A nanobody against a LuxR C-terminal-related transcriptional regulator

The starting design is a 113-residue nanobody (VHH) that rests its CDR1 and CDR3 loops on the helices of a LuxR C-terminal-related transcriptional regulator from Bacillaceae. All structures and binding outcomes here are computed rather than measured.

Target sequence: MKTFHDIENALRDYNWMVKEIQRLREELGIVNVSMTAKYGIESTLPKGNGTSNPVENEVISRERKQKTLNKFEKKVKFIEEHSVCIEDDRELTVLNCMLDGMSIVSISQHMGFSERKVYSIKDEIVNKMKKNAGNAEFAGIAG

Starting binder sequence: QVQLQESGGGLVQAGGSLRLSCAASGNISNIYEMGWYRQAPGKEREFVAAITSDGGTNYADSVKGRFTISRDNAKNTVYLQMNSLKPEDTAVYYCASLLVDYWGQGTQVTVSS

This is the structural model for those sequences.
């Protein structure tokens, strides 16, 4: 999540990604636990050893689902972690609408702005989040 | 980085009510899923309730019908209304953001028989 386009894509995809995370968690039996508690519990529990082909296929399928889940969680985590830097009322409104899955056209109709104006606000949101992530990376290294 | 602070815990008699609050240091309207967990002494931390930004709620079976989770994004606060409390509800209650994995320090709830 380092480029303008990465952040822009994650904002566009946020609404369906959060719903897909819930669906994948349910399929994997990982319901309503934090990332820290989930990883800590799973890593300390004994894992099954090699098994027959049908059980092996289930293990491979679960690993693929877990990898996909982790990918989406990382993207959503980035958006939620860095969107807190957005304080301007118009930017917050555009951001919240995007996170609700609204298109630029729908947002423009909602706010009474031109589509070009909404794109400009979205670009500012993305730039602020990118800058915030760069600053947080610095602070995270220091602490 | 969002910091979470719980309040509203305390000692209450069985059948009583408490309202827990979780104040966030940032705008939680952008955090999809917020929730409450609890941990009794000697037990694993367990899920209590969750609320999504679009208003969806989910409850543990043990609290369904007695507890109500809500969120007020304008106040950056999540609430847990606990009614008909039982001694088995005694625990430290934690507020959390599930995806970003932010946790509060917890608030003690003690339900006496």
């Amino acid at each position: 999540m380092k480029t303008f386009h990465d952040i822009e894509n994650a904002l566009r995809d946020y609404n369906w990604m959060v719903k897909e995370i819930q669906r994948l968690r349910e399929e994997l039996g990982i319901v309503n636990v934090s990332m820290t508690a989930k990883y800590g519990i799973e890593s300390t529990l004994p894992k099954g050893n090699g098994t027959s082909n049908p059980v092996e296929n289930e293990v491979i399928s679960r690993e693929r689902k877990q990898k996909t889940l982790n990918k989406f969680e990382k993207k959503v985590k980035f958006i939620e972690e860095h969107s807190v830097c957005i304080e301007d009322d118009r930017e917050l409104t555009v951001l919240n609408c995007m996170l609700d899955g609204m298109s630029i056209v729908s947002i423009s109709q909602h706010m009474g702005f031109s589509e070009r104006k909404v794109y400009s606000i979205k670009d500012e949101i993305v730039n602020k989040m990118k800058k915030n992530a760069g600053n947080a990376e610095f602070a995270g290294i220091a602490g | 980085q969002v910091q979470l602070q719980e309040s509203g815990g305390g000692l209450v008699q069985a059948g009583g009510s408490l309202r827990l609050s979780c104040a966030a240091s940032g705008n939680i309207s952008n955090i999809y899923e917020m929730g409450w967990y609890r941990q009794a002494p000697g037990k694993e931390r367990e899920f209590v309730a969750a609320i999504t930004s679009d208003g969806g709620t989910n409850y543990a079976d043990s609290v369904k019908g007695r507890f109500t989770i809500s969120r007020d994004n304008a106040k950056n606060t999540v609430y847990l209304q606990m009614n008909s409390l039982k001694p088995e509800d005694t625990a430290v209650y934690y507020c959390a953001s599930l995806l970003v994995d932010y946790w509060g320090q917890g608030t003690q709830v003690t339900v006496s028989s």

Numbering runs sequentially along each chain and follows no antibody scheme. In CDR1, binder S29 hydrogen-bonds to target N96, binder N30 to target Y14 and S83, and the backbone of binder Y32 to target E80. Binder E33 forms a salt bridge with target R25. In CDR3, binder L99 and V100 lie along the helical stretch from target E73 to E81. Binder L98, with framework residues Y37 and F47, meets a target loop at N32 and V33.

Each step mutates the best binder so far, called the incumbent.

Step 1. Is the I31Y, D54I, L98A variant a poorer binder than the starting design? Result: Yes, it is predicted to be much poorer. Binder I31 in CDR1 and D54 in CDR2 only graze the target, while binder L98 rests against target N32. Alanine may be too short to keep that contact, but the variant cannot be placed reliably, so the cause stays open.

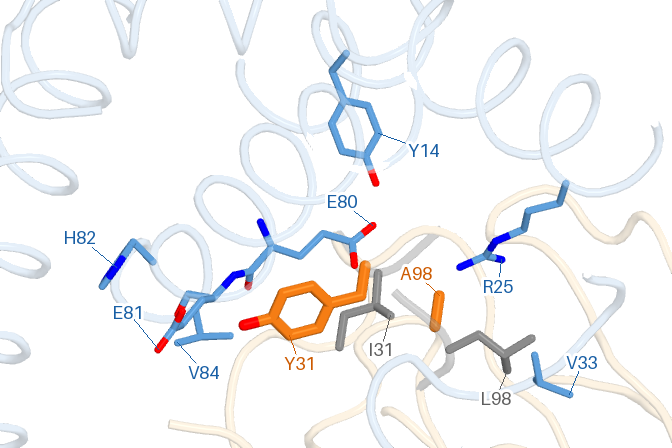
Binder L98A and I31Y are laid onto the earlier pose near target Y14, V33 and E80, with old side chains gray, new ones orange and target residues blue. Throughout, dashed lines are the polar contacts of just the one model drawn; the text counts only contacts that most of the models share.

Step 2. Suppose I28L, Y32F and Y102N are introduced. What happens to binding? Result: Little change is predicted, and the starting design stays. The pose shifts, and binder residue 28, previously without a lasting contact, meets target E80, S83, L95 and L99. Binder residue 32 trades target Q22 for I21, and binder residue 102 loses its slight touch on target E81. Binder V100 also leaves target E80, so gains and losses may cancel.

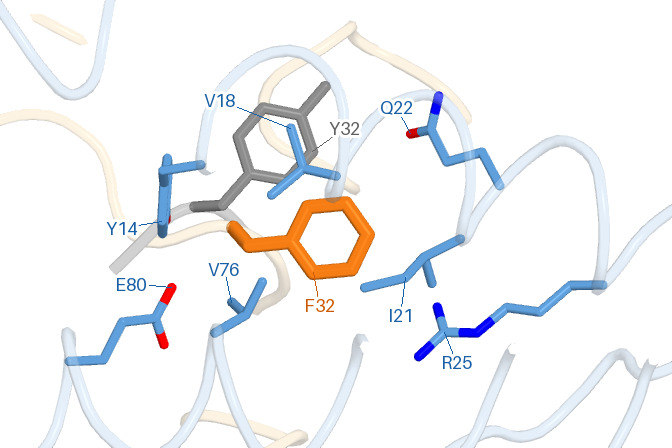
Binder Y32F is shown with target V18, I21, Q22 and E80.

Step 3. How does binding shift if the binder takes on N30T, I31V and D101R? Result: It is expected to weaken. Binder I31 and D101 hardly reach the target, whereas binder N30 bonds to target Y14 and S83 and nestles against target L95 and L99. A shorter, branched threonine may fit there poorly, though no dependable pose emerges to confirm it.

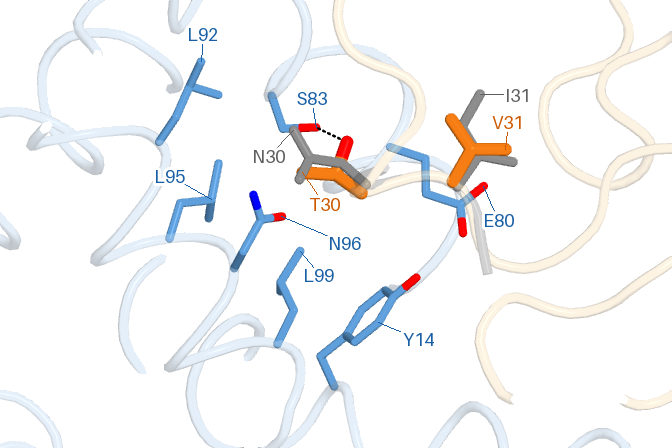
Binder N30T and I31V appear with target Y14, S83, L95 and L99.

Step 4. Does the I31K, L99K, D101Y variant bind less well than the incumbent? Result: Yes, far less well in the prediction. Of the three original residues, only binder L99 makes firm contact, against target E73 and V76. Lysine might seem suited to the nearby glutamates, but partly burying a charge beside a valine could cost more than it gains. The variant has no trustworthy pose to test that idea.

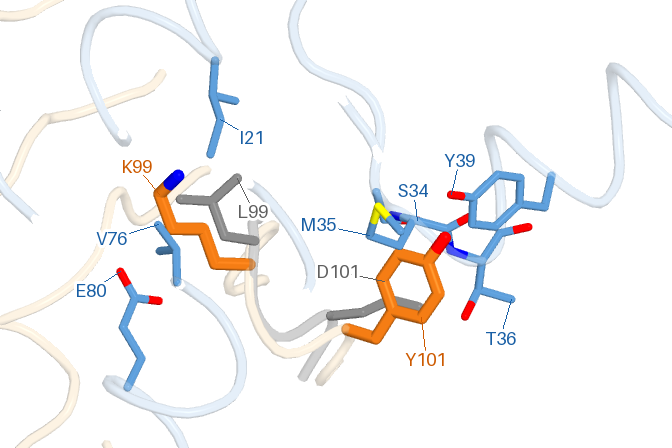
Binder D101Y and L99K are laid onto the earlier pose beside target I21, M35, V76 and E80.

Step 5. Suppose the binder receives I28L, I31F and L99F. What becomes of its binding? Result: It is predicted to improve, and this variant becomes the incumbent. Binder F99 keeps the leucine's contacts with target E73 and V76 and adds target I21, R25 and E80. Binder F31 settles against target E80, which the isoleucine only brushed. The larger rings plausibly cover more nonpolar surface, including the carbon stems of charged side chains, outweighing a lost backbone bond from binder N30 to target Y14. Binder L28 finds no stable partner.

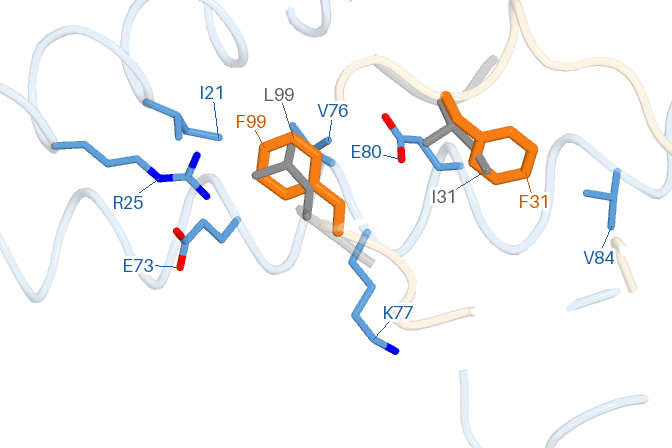
Binder L99F and I31F are drawn with target I21, R25, E73, V76 and E80.

Step 6. How does binding respond to F31S, E33W and F99Y? Result: It is predicted to weaken sharply, and no reliable pose is found. Serine removes the ring lying on target E80, tryptophan cannot form the salt bridge to target R25, and tyrosine adds a hydroxyl to the ring that touches target I21 and V76. Any of these could be responsible.

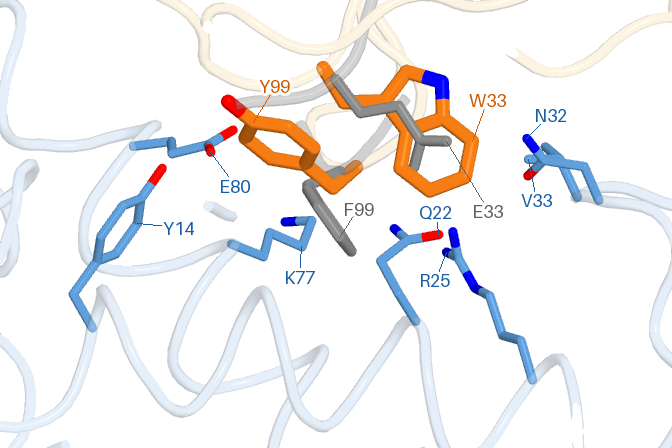
Binder F99Y and E33W are laid onto the earlier pose near target R25, N32, K77 and E80.

Step 7. Is the G56I, L98I, Y102N variant a poorer binder than the incumbent? Result: No, it is predicted to be much better, and all three mutations carry forward. In CDR3, binder I98 sits against target V33, where the incumbent's leucine only skims the loop. Isoleucine's branching may suit that valine better. Elsewhere, the backbone of binder V100 gains a hydrogen bond to target K77, and binder N30 packs against target S83. Binder I56 and N102 make no lasting contact, and the gain cannot be assigned to one mutation.

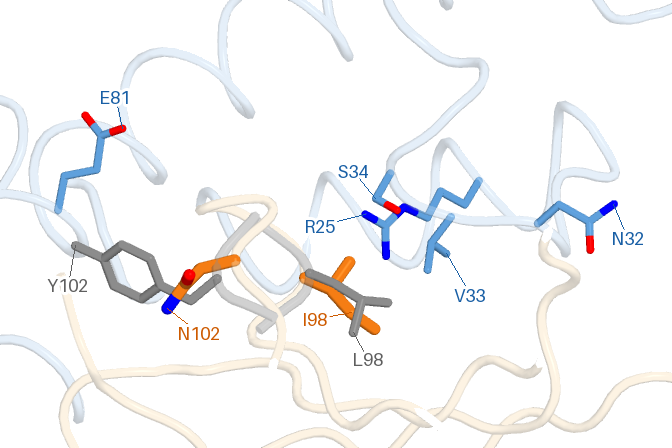
Binder L98I and Y102N are shown with target N32, V33, S34 and E81.

Step 8. Suppose N30R, F31L and E33P go into CDR1. What happens to binding? Result: It is expected to become much weaker. In the incumbent, these positions hold target S83, E80 and R25, respectively. Arginine may crowd the serine, leucine offers less surface, and proline removes the charge while constraining the backbone. These remain inferences, as the variant's placement is uncertain.

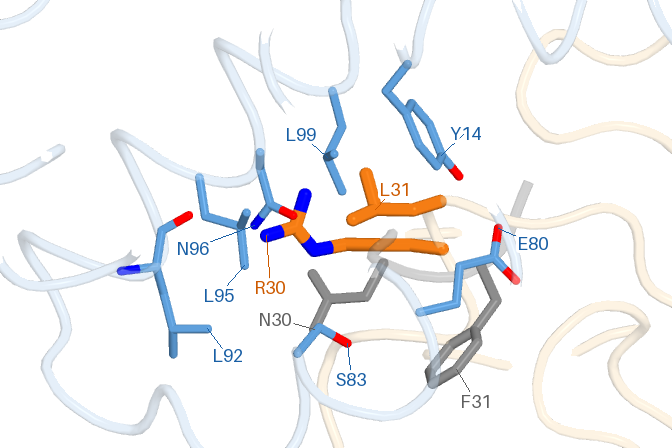
Binder N30R and F31L are laid onto the earlier pose beside target Y14, E80, S83 and L99.

Step 9. How does binding shift with N30S, F31L and Y32F? Result: Predicted binding weakens. Binder S30 keeps the hydrogen bond to target S83 but loses the packing against it. Binder L31 still meets target E80, and binder F32 retains the tyrosine's contacts with target V18, Q22 and E80. Smaller side chains may fit more loosely, but new contacts also form with target V84 and N96, so the contacts do not clearly explain the decline.

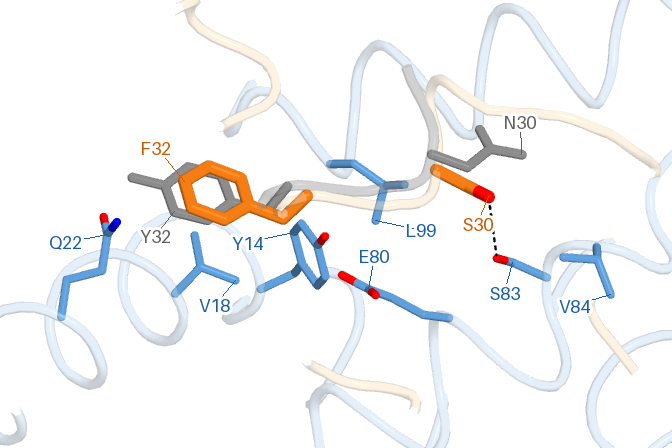
Binder Y32F and N30S appear with target V18, Q22, E80 and S83.

Step 10. Does the E33M, I98V, V100L variant bind more poorly than the incumbent? Result: Yes, its computed binding is far poorer, with no dependable pose. Methionine has no charge to pair with target R25. The CDR3 mutations are chemically mild, yet they reshape the side chains touching target V33, E80 and E81, so the salt bridge may be only part of the loss.

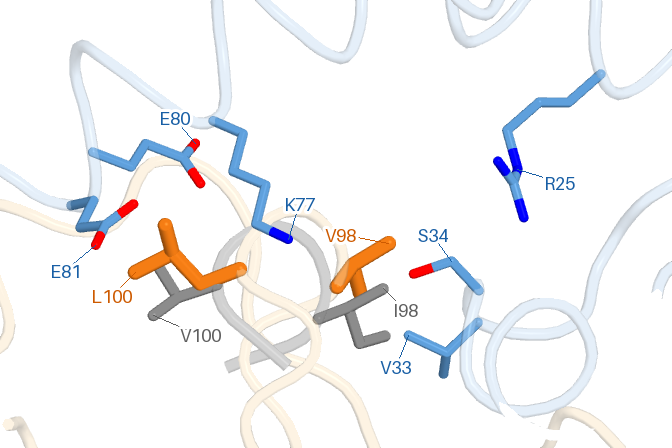
Binder V100L and I98V are drawn with target V33, K77, E80 and E81.

Step 11. Suppose the binder carries S29G, Y32F and E33Q. How does its binding fare? Result: It is predicted to weaken greatly, and the variant cannot be placed with confidence. Glutamine keeps glutamate's shape without its charge, which suggests that target R25 needs an acidic partner. However, binder S29, which only grazes target N96 and L99, becomes a glycine that could loosen CDR1, and the ring against target V18 and Q22 loses its hydroxyl.

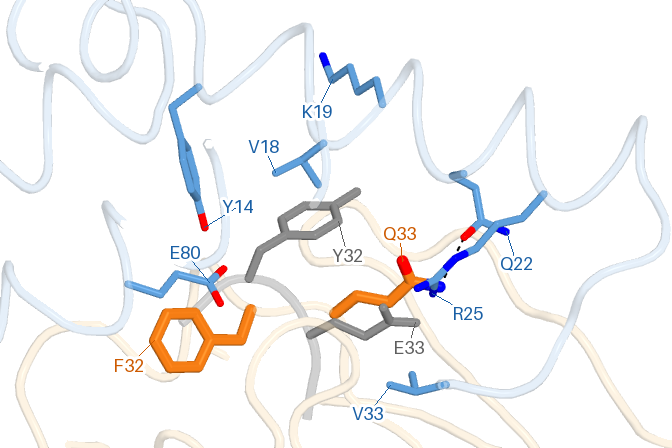
Binder Y32F and E33Q are shown with target V18, Q22, R25 and E80.

Step 12. How does binding change if the binder takes on S29Q, F31N and T52I? Result: It is expected to weaken severely. Binder Q29 now bonds to target N96, and binder I52 in CDR2 firms up a faint contact with target Q22. Binder residue 31 leaves target E80 for target L99 and a hydrogen bond to target D100. Meanwhile, the packing of binder N30 on target S83 and the bond from binder V100 to target K77 disappear. The new polar bonds, which compete with water, may not repay these losses.

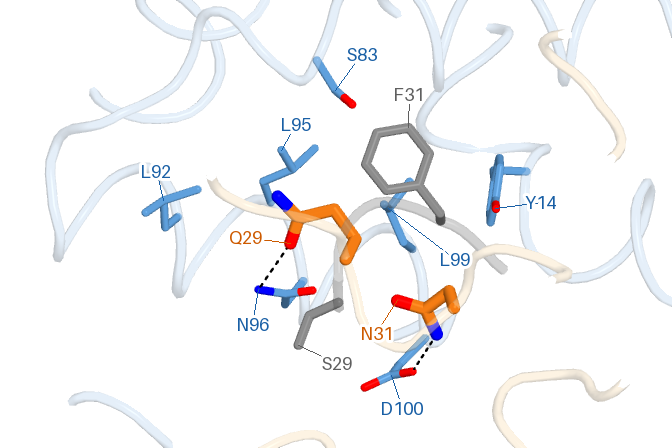
Binder F31N and S29Q appear with target N96, L99 and D100, the old binder laid onto the new pose.

Step 13. Is the S29V, Y32F, S97R variant a poorer binder than the incumbent? Result: No, it is predicted to be better, and it takes over. Binder R97 reaches the backbone of target E80 with a hydrogen bond, where serine had no lasting contact. The pose shifts, moving binder residue 32 from target V18 and Q22 to lie against target E80 and V84. Binder L28 settles onto target S83, L95 and L99, and binder F31 moves from target E80 to Y14, N96, L99 and D100. Binder V29 has no steady partner, and binder N30 releases target S83. Better burial of the nonpolar CDR1 side chains may contribute, though no mutation is isolated.

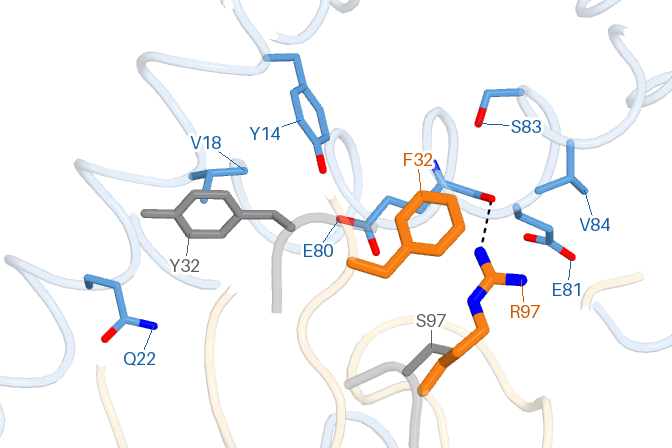
Binder Y32F and S97R are drawn with target V18, Q22, E80 and V84.

Step 14. Suppose F31V, I56V and I98G are introduced. What happens to binding? Result: It is predicted to fall steeply. Binder residue 31 loses target Y14 and D100, binder residue 56 loses the incumbent's contact with target Q22, and binder residue 98 loses target V33. The pose shifts, and binder L28 and F32 shed contacts too. New polar links to target Q22 and E26 apparently cannot replace the packing of the larger side chains.

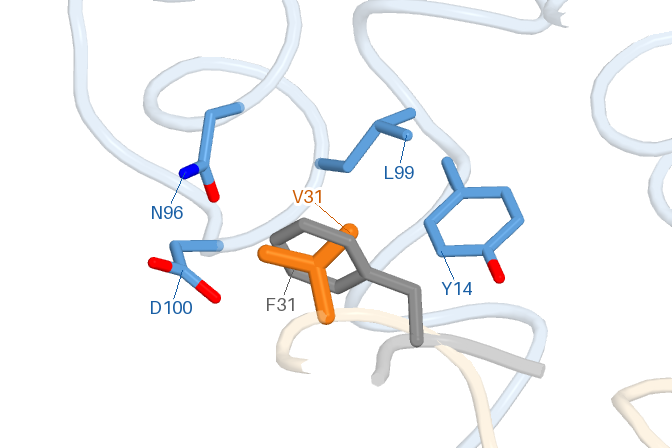
Binder F31V is shown with target Y14, N96, L99 and D100.

Step 15. How does binding shift with L28V, A50Y and F99L? Result: It is expected to weaken, so the incumbent stays. Binder V28 no longer reaches target L92 or N96, and binder L99 gives up target I21, M35 and E80. In CDR2, binder Y50 bonds to target Q22 and covers target V33, but binder F47 and N58 lose that same valine. The tyrosine's gains seem too small to offset the two shortened side chains.

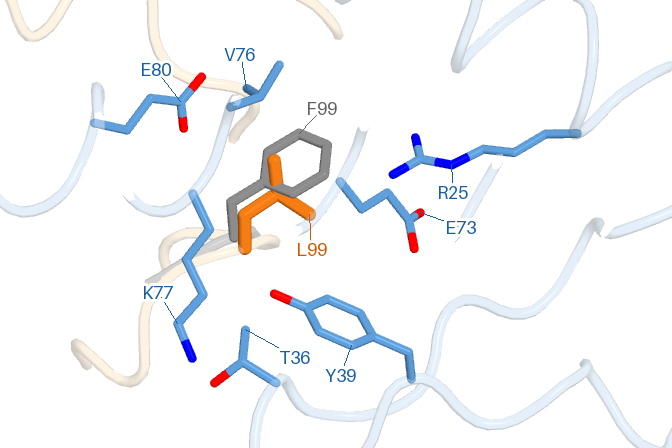
Binder F99L appears with target E73, V76, K77 and E80.

The best design overall comes from step 13 and is predicted to bind far better than the start, with a confidently modelled interface. It carries I28L, I31F and L99F from step 5, G56I, L98I and Y102N from step 7, and S29V, Y32F and S97R from step 13.

Final binder sequence: QVQLQESGGGLVQAGGSLRLSCAASGNLVNFFEMGWYRQAPGKEREFVAAITSDGITNYADSVKGRFTISRDNAKNTVYLQMNSLKPEDTAVYYCARIFVDNWGQGTQVTVSS

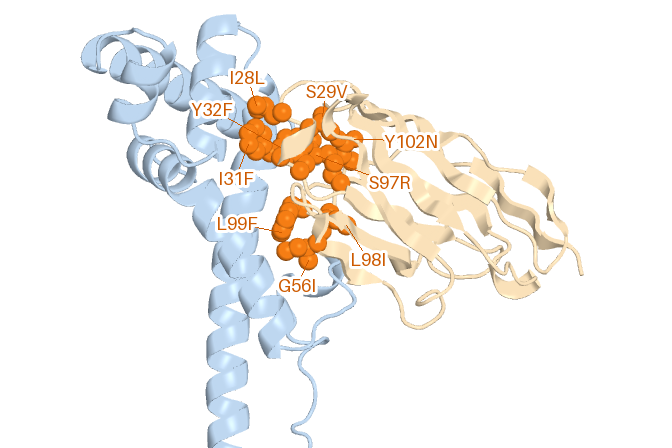
The whole final complex shows the target in pale blue and the binder in pale orange, with side chains that differ from the start as orange spheres.

What does this target want from a binder? Since mutations always come in groups, each preference is an inference. The predictions favor substantial nonpolar side chains against the helices: leucine at binder 28 on target L92, L95 and L99, phenylalanine at binder 31 beside target Y14, and phenylalanine at binder 99 across target I21, M35 and V76. They also favor isoleucine at binder 98, which joins framework F47 on target V33 in the loop. Binder 32 accepts tyrosine or phenylalanine depending on its neighbors and the pose, while binder V100 covers target E80 and E81.

Among polar contacts, the predictions favor glutamate at binder 33 opposite target R25, since every variant replacing it fares far worse. Arginine at binder 97 adds a bond to the backbone of target E80 in the final pose. The predictions argue against neutralizing binder 33, shrinking binder 28, 31, 98 or 99, or putting polar groups at binder 31 or 99. Extra hydrogen bonds do not rescue the variants that give up this packing.